A minibinder against a mycobacterial DUF732 domain-containing protein

The starting design was an 82-residue minibinder that laid its third and fourth helices across a largely helical face of its target, a DUF732 domain-containing protein from Mycobacteriaceae. All structures and effects on binding described here were computed, not measured.

Target sequence: MRKTLTAIALLCLATPWSANAEPSKEDRVKAAFQDAGIPATEHHPAMLAFAVCLQRKAATHDAVVASLRSGDLKTFTKDQVESVVTISEQIWCPATDLK

Starting binder sequence: GAEEIKRRFEEFVRFVERLYRGDEEFTSALTEVEKSIFDLMLEGAEEFRNSPPESLISFMLIVSRTMREIAEGIERRARARR

At the centre, binder Phe48, Phe59 and Ile62 gathered around target Met47 and Phe50. Along helix 3, binder Leu40 and Met41 covered target Leu54, while binder Val33, Ser36 and Ile37 met the target at Lys57 and Ala58. On helix 4, binder Ser58 hydrogen-bonded to target His43, and binder Arg65 formed a salt bridge with target Asp72. Every substitution below is in the binder.

1. The p.Val33Ile/p.Ser36Trp candidate's predicted affinity for the target decreased sharply from that of the starting design. Binder Val33 had rested against target Ala58, and binder Ser36 had hydrogen-bonded to target Lys57. The candidate could not be placed reliably, so its contacts are unknown. Added bulk or the missing hydroxyl may have been responsible.

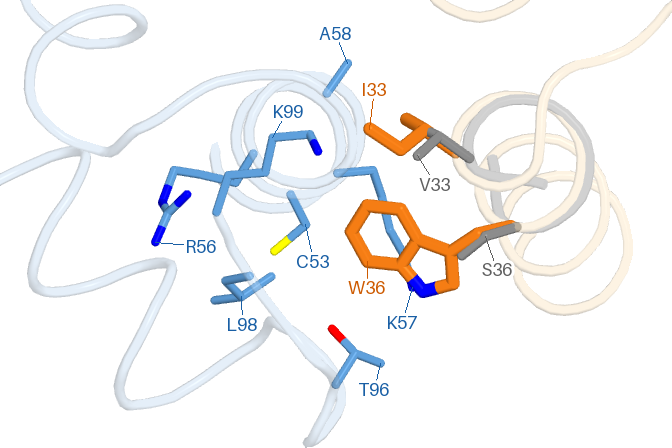
The p.Val33Ile/p.Ser36Trp substitutions overlaid on the earlier pose near target Lys57, Ala58 and Leu98, with old side chains gray, new ones orange and target residues blue. Only one of the repeated predictions is pictured each time, with dashes for its possible hydrogen bonds; the text goes by what most predictions agree on, which may be fewer bonds.

2. The predicted binding outcome for p.Glu54Ser, compared with the starting design, was a gain. Neither side chain at this helix 4 position made a lasting contact with the target, so the contacts do not explain why removing the negative charge helped. This candidate became the parent sequence, the design on which further substitutions were made.

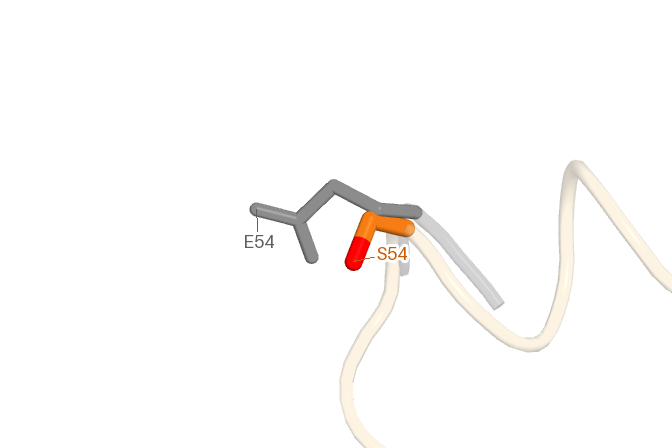
The p.Glu54Ser substitution, with no target residue near enough to be drawn.

3. After p.Val33Tyr/p.Phe59Ile, the binder was predicted to hold the target far more loosely than the parent sequence did. No dependable pose emerged. A large ring replaced the valine beside target Ala58, while the ring lying against target Met47 and Phe50 was removed. Either change could have spoiled the fit.

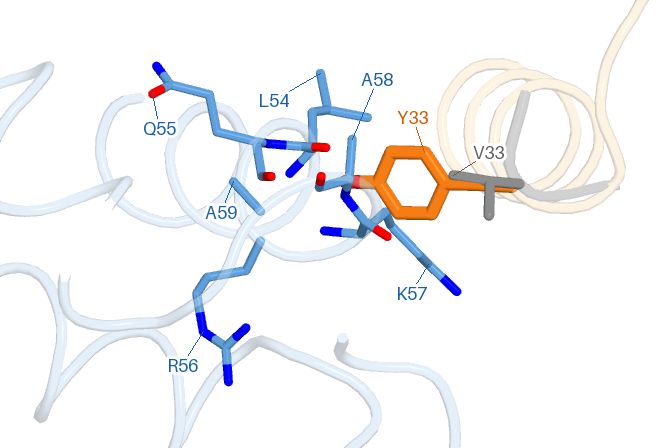
The p.Val33Tyr substitution overlaid on the earlier pose, near target Leu54, Lys57 and Ala58.

4. The p.Ser58Glu candidate's computed affinity decreased. Like the serine, the glutamate hydrogen-bonded to target His43 and touched target Met47, and it also leaned against the histidine. These contacts give no evident reason for the loss, and the parent sequence kept its serine.

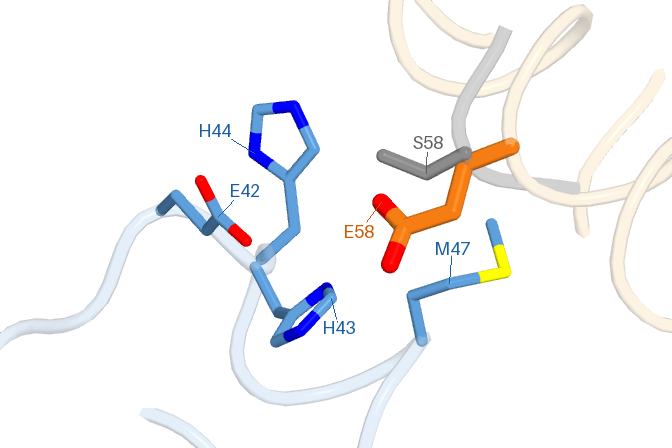
The p.Ser58Glu substitution beside target Glu42, His43, His44 and Met47.

5. Relative to the parent sequence, p.Phe48Leu gave a large loss in predicted binding. Binder Phe48 had spanned target Ala46, Met47, Phe50 and Trp92, and with leucine there the binder had no well-defined placement. Since leucine is also hydrophobic, this partly aromatic patch probably needed the size and flat face of the ring.

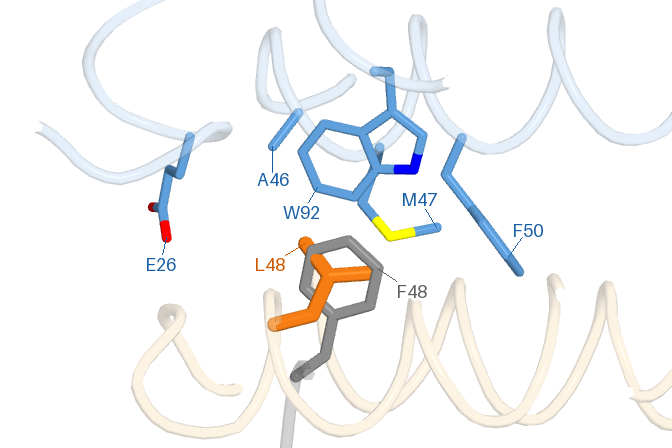
The p.Phe48Leu substitution among target Ala46, Met47, Phe50 and Trp92.

6. With p.Met41Val, the binder's modelled grip was looser than that of the parent sequence. Methionine had lain against target Leu54, whereas valine only grazed that residue and target Phe50. The short, branched side chain apparently lacked the reach to cover this hydrophobic surface.

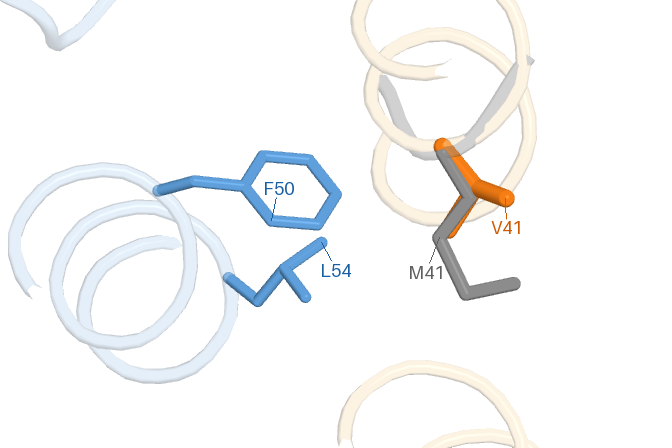
The p.Met41Val substitution opposite target Phe50 and Leu54.

7. The p.Leu40Met/p.Phe59Met candidate's predicted affinity fell steeply. Binder Leu40 had contacted target Cys53, Leu54 and Lys57, and binder Phe59 had contacted target Met47 and Phe50. The new pose was too uncertain to interpret. Flexible methionines may have preserved hydrophobicity without preserving shape, though their separate effects are unknown.

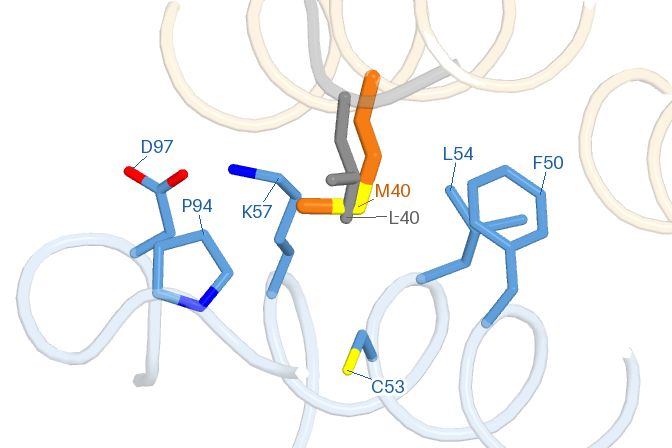
The p.Leu40Met substitution near target Cys53, Leu54, Lys57 and Pro94.

8. For p.Val33Ile alone, the computed binding outcome against the parent sequence was a loss. Isoleucine still met target Ala58, but the hydrogen bond between binder Ser36 and target Lys57 disappeared. Even one extra carbon may have been enough to disturb this end of helix 3.

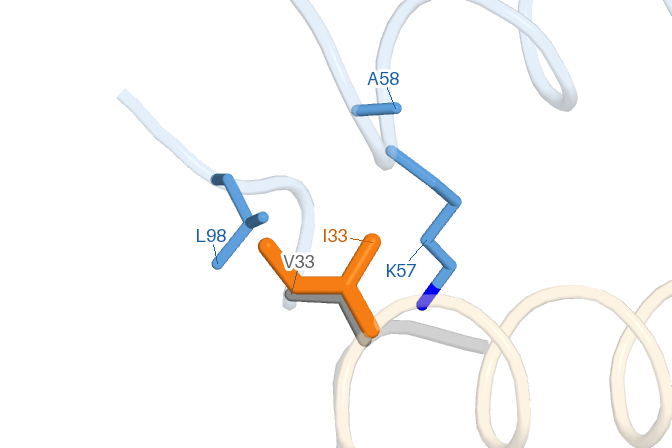
The p.Val33Ile substitution beside target Lys57, Ala58 and Leu98.

9. After p.Phe59Gln/p.Thr66Val, the binder was expected to hold on much more weakly than the parent sequence, and it found no convincing pose. Binder Thr66 had only brushed target Leu54, while binder Phe59 had sat against target Met47 and Phe50. A polar amide in that hydrophobic centre is the likelier cause, although it was not tested alone.

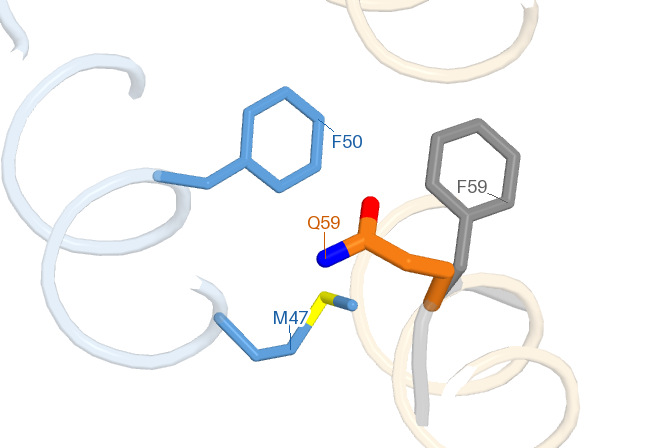
The p.Phe59Gln substitution overlaid on the earlier pose, facing target Met47 and Phe50.

10. The modelled affinity of p.Glu47Ala/p.Phe59Asn decreased greatly. Binder Glu47 had lain along target Trp92, and binder Phe59 along target Met47 and Phe50. No trustworthy arrangement replaced those contacts. Shortening both side chains, and making the central one polar, plausibly left the target's aromatic surface poorly covered.

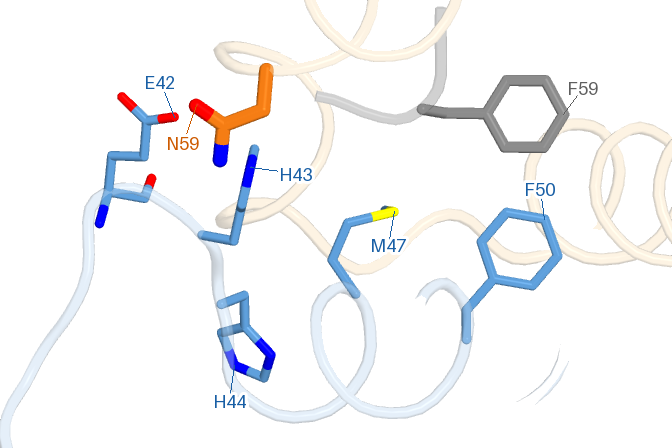
The p.Phe59Asn substitution overlaid on the earlier pose, near target His44, Met47 and Phe50.

11. Set against the parent sequence, p.Ser55Met/p.Leu61Gln brought a gain in predicted binding. Serine had scarcely reached target His44 and Met47, whereas methionine settled against both. Binder Gln61 lightly touched target His43, where leucine had made no consistent contact. The longer reach of methionine may have helped, but the credit belongs to the pair, and both were carried forward.

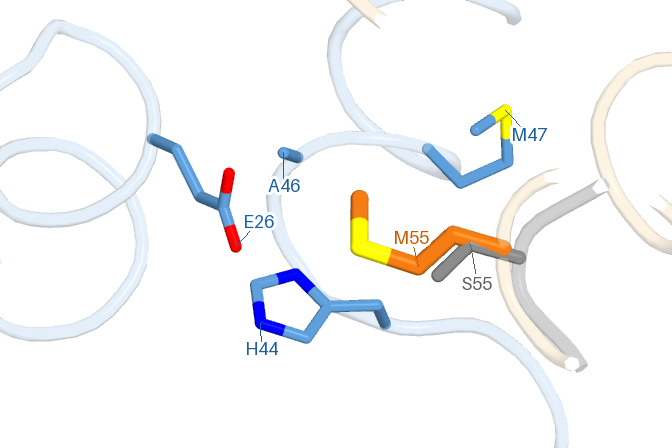
The p.Ser55Met substitution beside target Glu26, His44, Ala46 and Met47.

12. After p.Leu40Ala/p.Ser58Glu, the binder was predicted to hold the target more tightly than the parent sequence did. Leucine had fitted against target Cys53, Leu54, Lys57 and Pro94, while alanine merely skimmed target Phe50, Leu54 and Lys57. Binder Glu58 kept the hydrogen bond to target His43 and added bonds to target His44, including its backbone. Elsewhere, binder Ser54 gained a hydrogen bond to target His44 and binder Glu47 a salt bridge to target Lys25, although binder Phe48, Phe59 and Ile62 each lost some packing. The same glutamate had been unfavorable in candidate 4, so its effect may depend on the smaller residue at binder position 40 or on the substitutions from candidate 11. This became the new parent sequence.

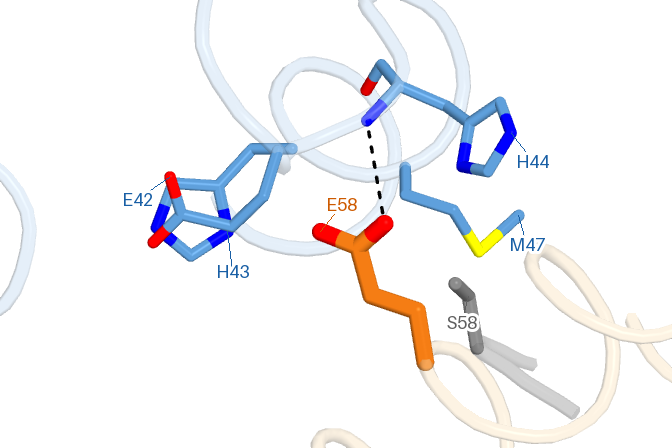
The p.Ser58Glu substitution with target Glu42, His43, His44 and Met47.

13. The p.Phe59Leu/p.Ile62Glu candidate's computed affinity decreased sharply, and its pose shifted. Binder Leu59 contacted target Met47 as well as the target Phe50 that phenylalanine had met. Binder Glu62 kept isoleucine's contacts with target Phe50 and Ala51 but lost target Met47. Burying a carboxylate against nonpolar residues was probably costly, and losing the ring may have added to the cost.

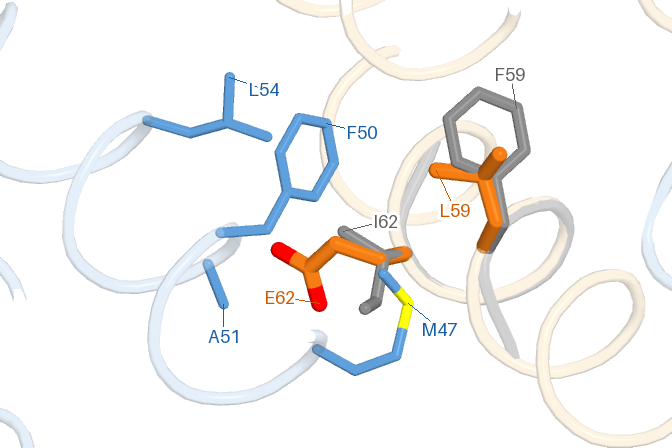
The p.Phe59Leu/p.Ile62Glu substitutions, with the old binder overlaid on the new pose, near target Met47, Phe50, Ala51 and Leu54.

14. The predicted binding outcome for p.Glu47Ser/p.Glu58Leu was a loss relative to the parent sequence. Binder Ser47 gave up the salt bridge to target Lys25 and only grazed target Glu26. Binder Leu58 could not hydrogen-bond to target His43 or His44, and just brushed target Glu42 and Met47. Binder Phe48, Phe59 and Val63 gained hydrophobic contacts, which apparently did not make up for the polar ones.

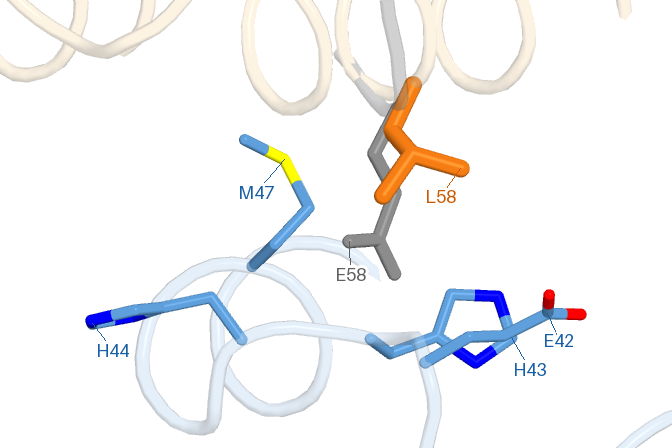
The p.Glu58Leu substitution near target Glu42, His43, His44 and Met47.

15. With p.Glu58Gly/p.Phe59Val, the modelled hold was far looser than that of the parent sequence. Glycine lost the bonds to target His43 and His44, and valine made only glancing contact with target Met47 and Phe50. The binder moved, and its Ser54 let go of target His44, though its Phe48 and Val63 gained contacts. Besides thinning the interface, these substitutions may have destabilized helix 4, since glycine favors helices poorly.

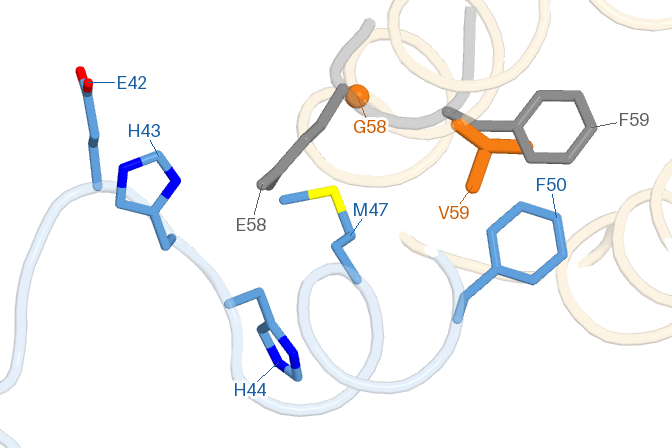
The p.Glu58Gly/p.Phe59Val substitutions opposite target His43, His44, Met47 and Phe50.

16. The p.Thr66Tyr candidate's predicted affinity decreased. Threonine had hardly met target Leu54, whereas tyrosine lay against target Leu54 and Gln55 and hydrogen-bonded to the latter. Binder Phe48 and Phe59 also gained contacts, but the salt bridge from binder Glu47 to target Lys25 was lost. Accommodating the ring may have cost more elsewhere than it returned locally.

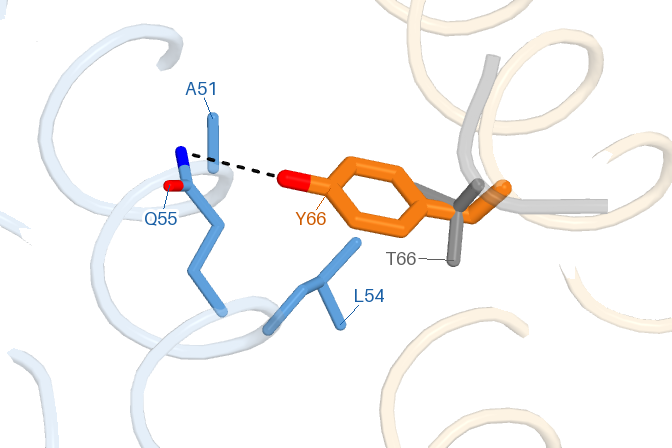
The p.Thr66Tyr substitution beside target Ala51, Leu54 and Gln55.

17. Compared with the parent sequence, p.Ile37Ala/p.Ile62Val produced a large loss in computed binding. Binder Ile37 had pressed against target Lys57, while alanine only skimmed it and target Leu54. Binder Val62 still reached target Met47, Phe50 and Ala51, and binder Phe59 and Val63 gained contacts, but the salt bridge to target Lys25 broke. Trimming both isoleucines probably loosened the fit, though neither can be blamed alone.

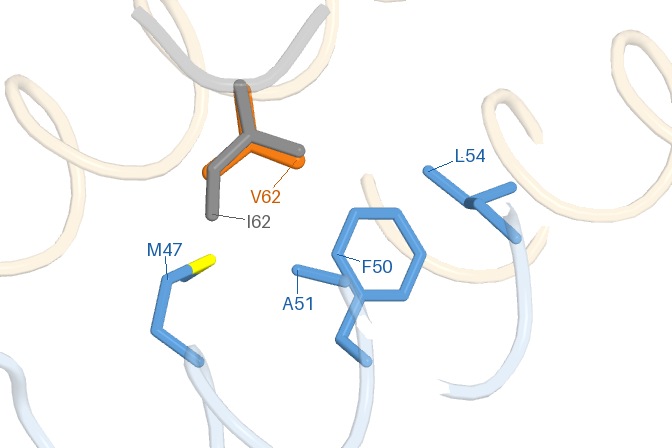
The p.Ile62Val substitution facing target Met47, Phe50, Ala51 and Leu54.

The best design overall was candidate 12, which carried p.Leu40Ala/p.Glu54Ser/p.Ser55Met/p.Ser58Glu/p.Leu61Gln. Its predicted binding was far better than that of the starting design, and its interface was modelled with confidence.

Final binder sequence: GAEEIKRRFEEFVRFVERLYRGDEEFTSALTEVEKSIFDAMLEGAEEFRNSPPSMLIEFMQIVSRTMREIAEGIERRARARR

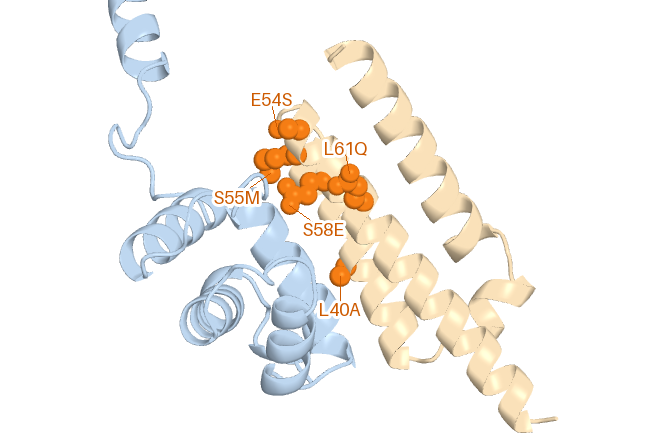
The whole final complex, with the target pale blue, the binder pale orange and side chains that differ from the start as orange spheres.

For this target, the predictions favor a hydrophobic centre of binder Phe48, Phe59 and Ile62 over target Met47 and Phe50. The case for an aromatic ring is cleanest at binder position 48. Every candidate that replaced Phe59 also fared far worse, but always with a second substitution. Along binder helix 3, they favor compact Val33, hydrogen-bonding Ser36, and the longer Ile37 and Met41 against target Leu54, Lys57 and Ala58, whereas binder position 40 could be small in the final combination.

Around that centre, they favor binder Ser54 and Glu58 as hydrogen-bond partners for the target's His43 and His44 loop, with binder Met55 alongside, although Glu58 succeeded only in company with other changes. Binder Glu47 and Arg65 supply complementary charges for target Lys25 and Asp72. The predictions argue against shrinking the central side chains or making them polar, adding bulk at binder positions 33 or 66, and trading the polar contacts at the rim for extra packing.